# Refining a nanobody against a Bacillota endonuclease

The target is an endonuclease from Bacillota: MKVMTFNLRSDSVFDGKNRWRYRKDLVIEVIKKHQCDMIGVQEVTHQMRDDLMSNLKNYHIVGEARTQRFFVEHNNILVSKDHTILEHETFWLSKNPNKSGSSIWYSVFPRICTTAKVKLNTGEIVRVYNTHLDIYLSPARVYGLKKISEHIKRQYELDKIPVILMGDFNTTPNQKLISDFMNGHFENQKFVAVQEYNTSIYEKATMGYFKDIEKGLHLDYIFVSDECEVVHADIIKDNEKGRFPSDHYPMVASIKFSNSRR

The starting nanobody, numbered sequentially along its chain: QVQLVESGGGVVQAGGSLRLSCAASGSDFTLQLMAWYRQAPGNVRRLVAAIVIDRNFINYEDSVRGRFTISRDNAENTVSLQMNSLKPEDTAIYYCNVVARDHRTLFLHESWGQGTQVTVSS

All structures and binding effects here are computed predictions, not experimental measurements.

## F57A and T105V

On this prediction, F57A with T105V would make binding weaker than in the starting design, which remains the baseline. Phe57, in the nanobody's CDR2, nestles against the target's Phe70, Phe71 and Phe109, while Thr105 in CDR3 only grazes target Leu217. The variant cannot be placed reliably. Removing a ring from that aromatic cluster is a plausible cause, though neither substitution is tested alone.

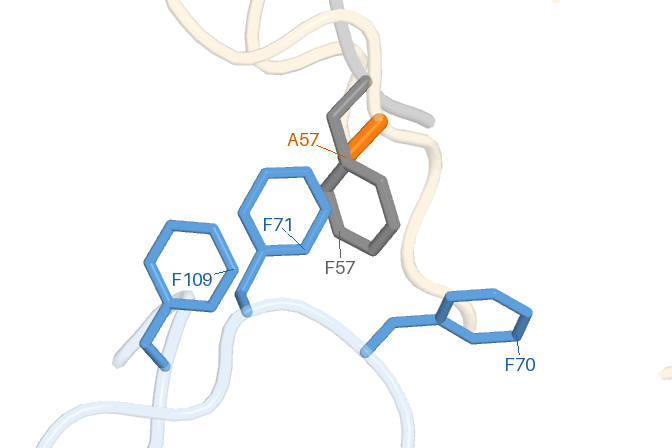
F57A beside target Phe70, Phe71 and Phe109, with the old side chain gray, the new one orange and target residues blue. Here and below, any dashes link polar atoms that lie close in one sampled model; the text follows the consensus of the predictions, so the two can differ.

## R55E and F57Y

The R55E and F57Y mutant shows greatly diminished predicted binding and is dropped. In the baseline, CDR2's Arg55 forms salt bridges with target Glu43 and Glu73 and rests on Phe71, although it also lies near the target's positive Arg66. No dependable bound structure emerges for the variant. Glutamate may be repelled by those acidic partners, and tyrosine's hydroxyl may suit the phenylalanine cluster poorly.

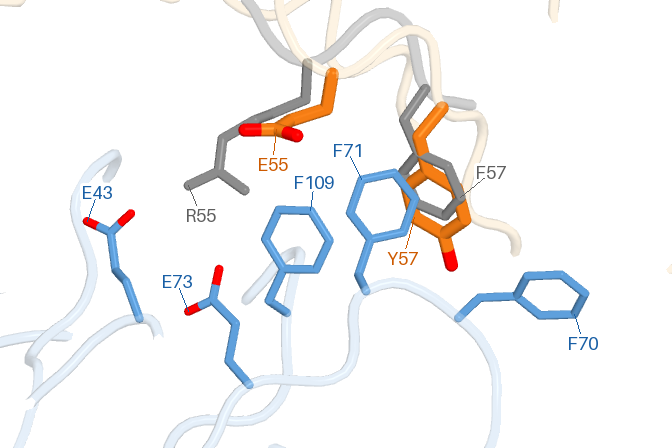
R55E and F57Y with target Glu43, Phe70, Phe71, Glu73 and Phe109.

## L106M

With L106M applied, binding is expected to be reduced, so the baseline stands. Leu106 in CDR3 lies against target Tyr209 and Leu217. Methionine is also hydrophobic, but unbranched and more flexible. How this variant sits on the target is uncertain, so its contacts cannot explain the loss.

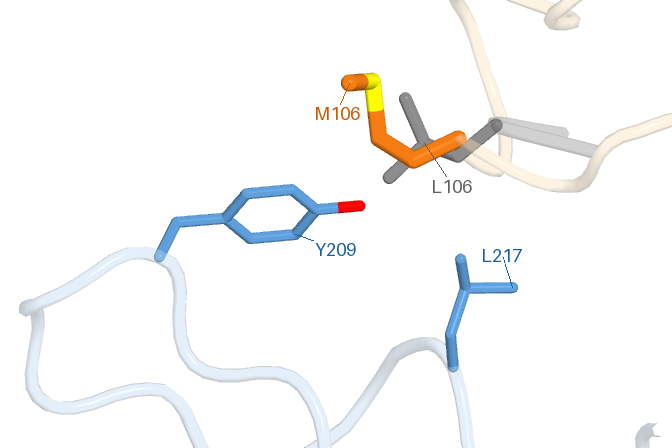
L106M near target Tyr209 and Leu217.

## F107E

For F107E, modelled binding improves relative to the baseline. Phe107 in CDR3 leans on target Thr172 and Leu217, whereas glutamate merely brushes those residues and nearby Asn174 and Gln175. The nanobody's Leu33 also loses target Val108, and its Leu106 loses target Tyr209.

A charged side chain may suit this largely polar patch, but the thinner packing does not account for the gain. F107E is carried forward.

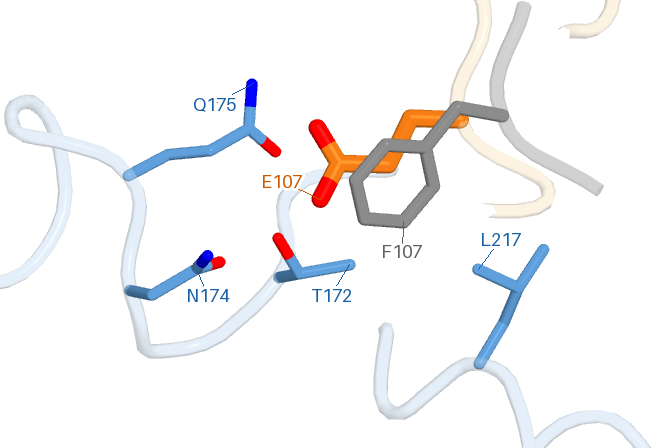
F107E with target Thr172, Asn174, Gln175 and Leu217.

## V99H and E110Q

Set against the new baseline, the V99H and E110Q variant has far inferior predicted binding and is discarded. Both positions are in CDR3. Val99 touches target Tyr136, while Glu110 lies against target Leu137 and hydrogen-bonds to the backbone of neighboring Ser138. The variant has no trustworthy placement. Histidine may be too bulky or polar, and neutral glutamine may hold the backbone less firmly than a carboxylate.

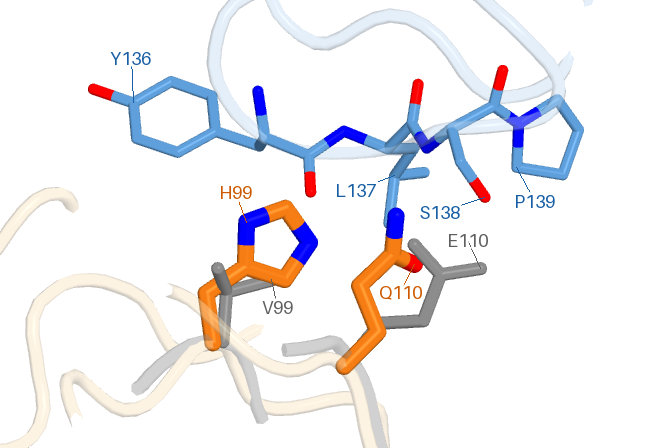
V99H and E110Q overlaid on the earlier design's pose, with target Tyr136, Leu137, Ser138 and Pro139.

## D54R and E110N

D54R with E110N is predicted to weaken binding, and neither is kept. Asp54 in CDR2 touches and hydrogen-bonds to target Tyr136. Arginine gives that up and brings its positive charge close to target Arg9.

At nanobody position 110, the shorter asparagine bonds to the target's Tyr136 backbone instead of engaging Leu137 and Ser138. The nanobody's Val52 loses Tyr136 too. Repulsion and a looser grip on this loop could both contribute.

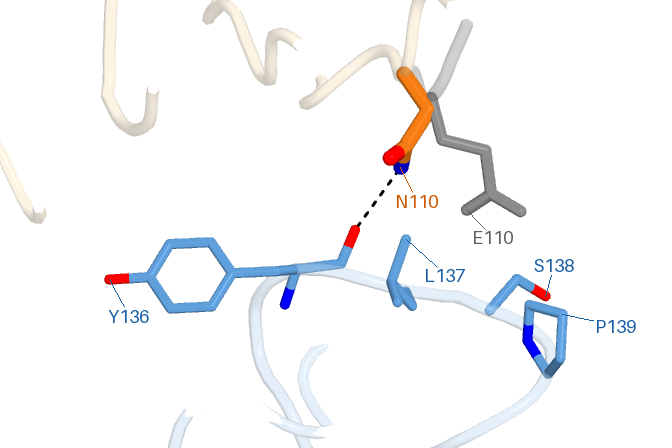
E110N alongside target Tyr136, Leu137, Ser138 and Pro139.

## L33F

In the L33F mutant, computed binding is roughly preserved. Leu33 in CDR1 contacts target Tyr136, and the larger phenylalanine reaches target Val108 as well. The nanobody's Val52, Phe57 and Asn59 also close in on Val108, but Asn59 loses its hydrogen bond to that residue's backbone. These changes may offset each other, and the baseline keeps leucine.

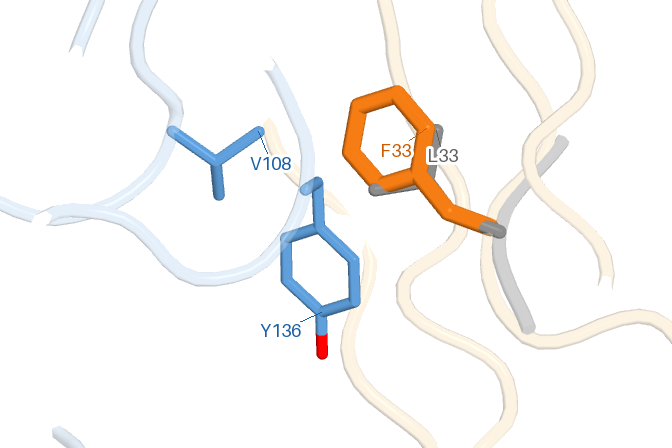
L33F with target Val108 and Tyr136.

## D54Y

With D54Y applied, predicted binding is reduced. The new tyrosine settles against target Phe14, abandoning aspartate's hydrogen bond and packing with target Tyr136. Nanobody Val52 again loses Tyr136, although nanobody Leu33 regains target Val108. This single substitution suggests that a small polar partner for Tyr136 is worth more than an aromatic contact elsewhere. Asp54 stays.

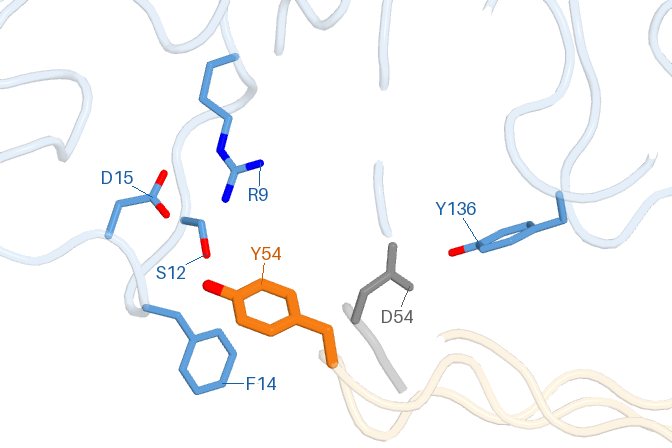
D54Y among target residues including Arg9, Phe14 and Tyr136.

## F57V and E110H

With F57V and E110H, modelled binding deteriorates, leaving the baseline unchanged. Valine retains target Phe71 and Phe109 but no longer reaches Phe70. Histidine sits against target Tyr136 and Leu137, bonding to the backbone of Tyr136 instead of Ser138.

Elsewhere on the nanobody, Ala50 gains contact with target Val108, and Asp54 loses its hydrogen bond to target Tyr136. Reduced aromatic packing, rearranged hydrogen bonds or both could be responsible.

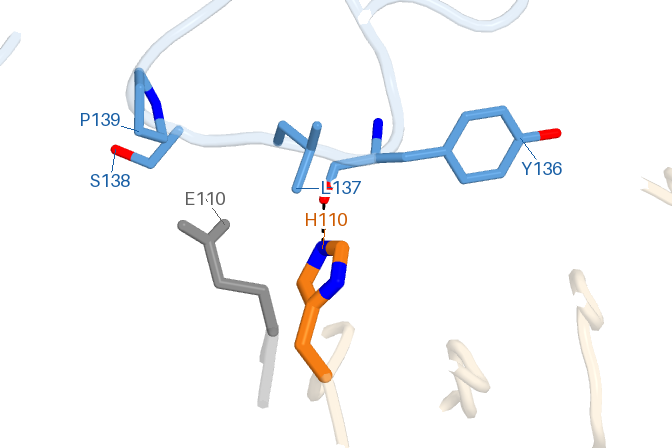
E110H next to target Tyr136, Leu137, Ser138 and Pro139.

## L33Y and L106M

Compared with the baseline, the L33Y and L106M variant has superior predicted binding, and both substitutions are adopted. Nanobody Tyr33 spans target Val108 and Tyr136. The nanobody's Val52, Phe57 and Asn59 gather on Val108, at the cost of Asn59's hydrogen bond to its backbone. Where Leu106 pressed on target Leu217, methionine only skims that residue and target Tyr209.

It is tempting to credit tyrosine, since L106M alone fared worse, but that was on a different baseline. L33F also produced the same Val108 contacts without a gain, so these alone do not explain the result.

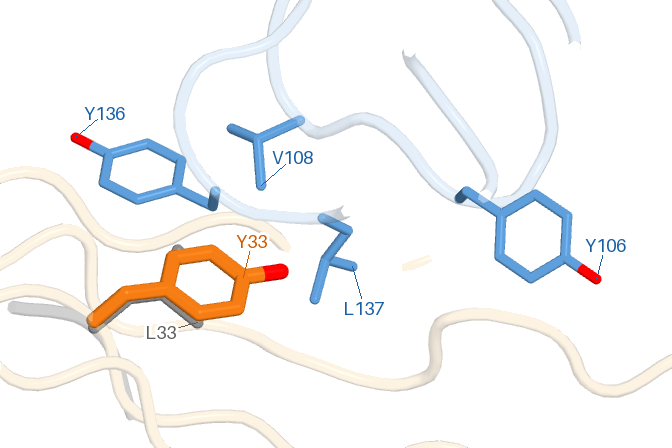
L33Y with target Tyr106, Val108, Tyr136 and Leu137.

## R55K and N59Y

On this prediction, R55K with N59Y would make binding stronger, and the pair joins the baseline. Nanobody Arg55 touches target Phe71 and pairs with Glu73, but sits close to the target's Arg66. Lysine sheds both the salt bridge and the like-charge encounter, lying against target Phe71 and Phe109.

Also in CDR2, Tyr59 contacts target Val108 as asparagine did, but offers a broader surface. Less repulsion or better nonpolar packing may help, though the substitutions' effects cannot be separated.

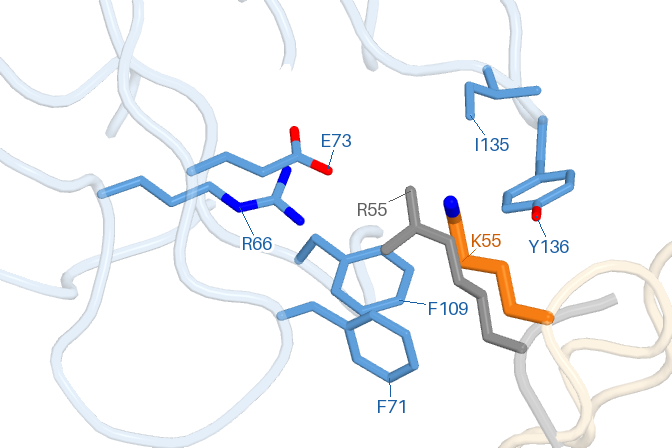
R55K amid target residues including Arg66, Phe71, Glu73 and Phe109.

## F57R and E110K

The F57R and E110K mutant has sharply diminished computed binding and is set aside. The baseline's Phe57 contacts target Phe70, Phe71, Val108 and Phe109, and its Glu110 hydrogen-bonds to both the backbone and side chain of target Ser138. The variant's placement is unresolved. Arginine would bring charge into a hydrophobic patch, while lysine cannot accept hydrogen bonds as glutamate does.

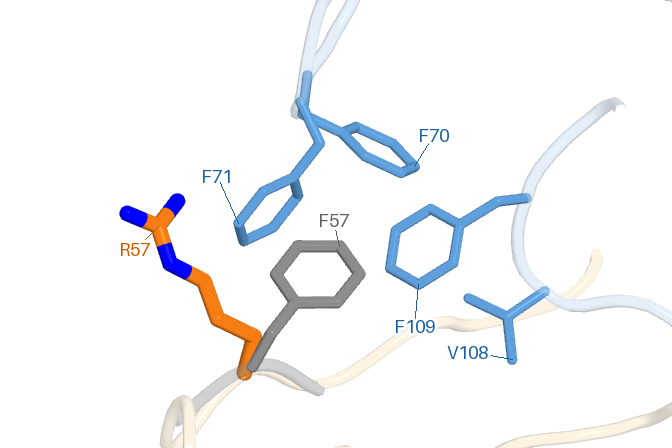
F57R overlaid on the earlier design's pose, with target Phe70, Phe71, Val108 and Phe109.

## E110W

With E110W applied, binding is expected to be greatly reduced. Tryptophan rests on target Leu137 and Pro139, but the hydrogen bonds to Ser138 disappear. The nanobody shifts, its framework Tyr37 losing target Leu137 and its Phe57 losing target Val108. The bulky ring appears to be a poor replacement for a polar anchor, and Glu110 stays.

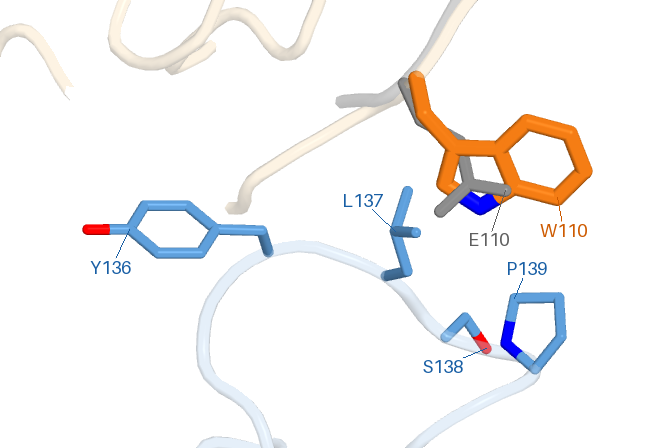
E110W beside target Tyr136, Leu137, Ser138 and Pro139.

## Y59F and R101L

For Y59F with R101L, predicted binding deteriorates, and neither is retained. Phenylalanine keeps tyrosine's contact with target Val108. Arg101 in CDR3 lightly touches target Tyr209 and Leu217, whereas leucine finds no consistent partner. The lost hydroxyl or charge may matter, but these small contact changes give no clear explanation.

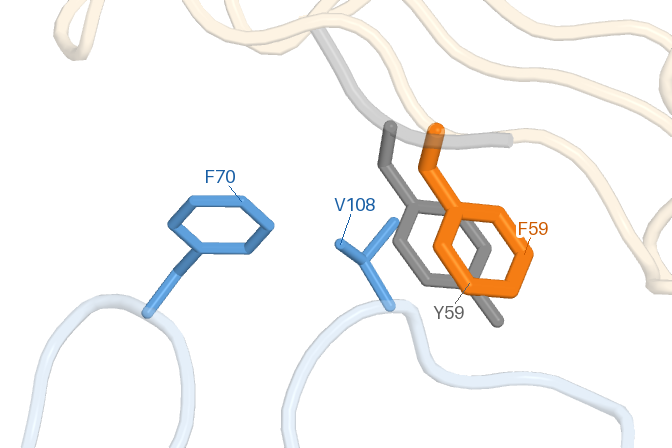
Y59F near target Phe70 and Val108.

## The resulting nanobody

The best design carries L33Y, R55K, N59Y, L106M and F107E: QVQLVESGGGVVQAGGSLRLSCAASGSDFTLQYMAWYRQAPGNVRRLVAAIVIDKNFIYYEDSVRGRFTISRDNAENTVSLQMNSLKPEDTAIYYCNVVARDHRTMELHESWGQGTQVTVSS

Its predicted binding is far better than the starting design's, with moderate confidence in the modelled interface.

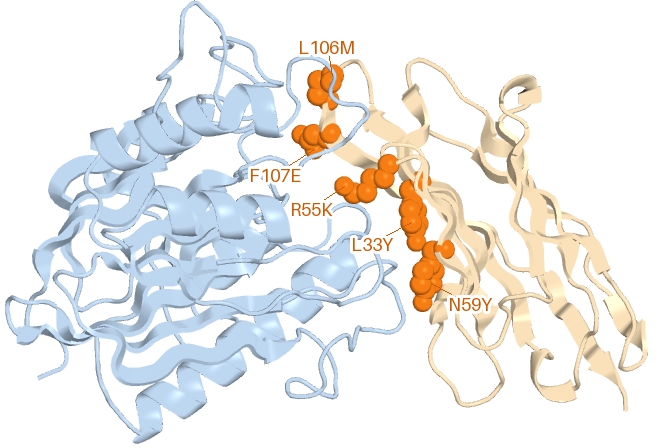
The whole final complex, with the target pale blue, the nanobody pale orange and side chains that differ from the start as orange spheres.

## What this target wants from a binder

The predictions favor nonpolar cover for the target's hydrophobic loops. Nanobody Phe57 meets the phenylalanine cluster, with Lys55 alongside, while tyrosines at 33 and 59 contact target Val108. These preferences come from paired substitutions, so each is tentative. The nanobody's small Val52 and Val99 support target Tyr136, and its unaltered framework residues Tyr37, Val44, Arg46 and Leu47 hold the target's Trp105 and Tyr106.

They also favor specific polar partners on the nanobody: Asp54 for target Tyr136 and Glu110 for target Ser138. At peripheral position 107, glutamate is preferred to phenylalanine.

The predictions argue most directly against large replacements at nanobody positions 54 and 110. More tentatively, they discourage small or charged side chains at 57, an acid at 55 and histidine at 99.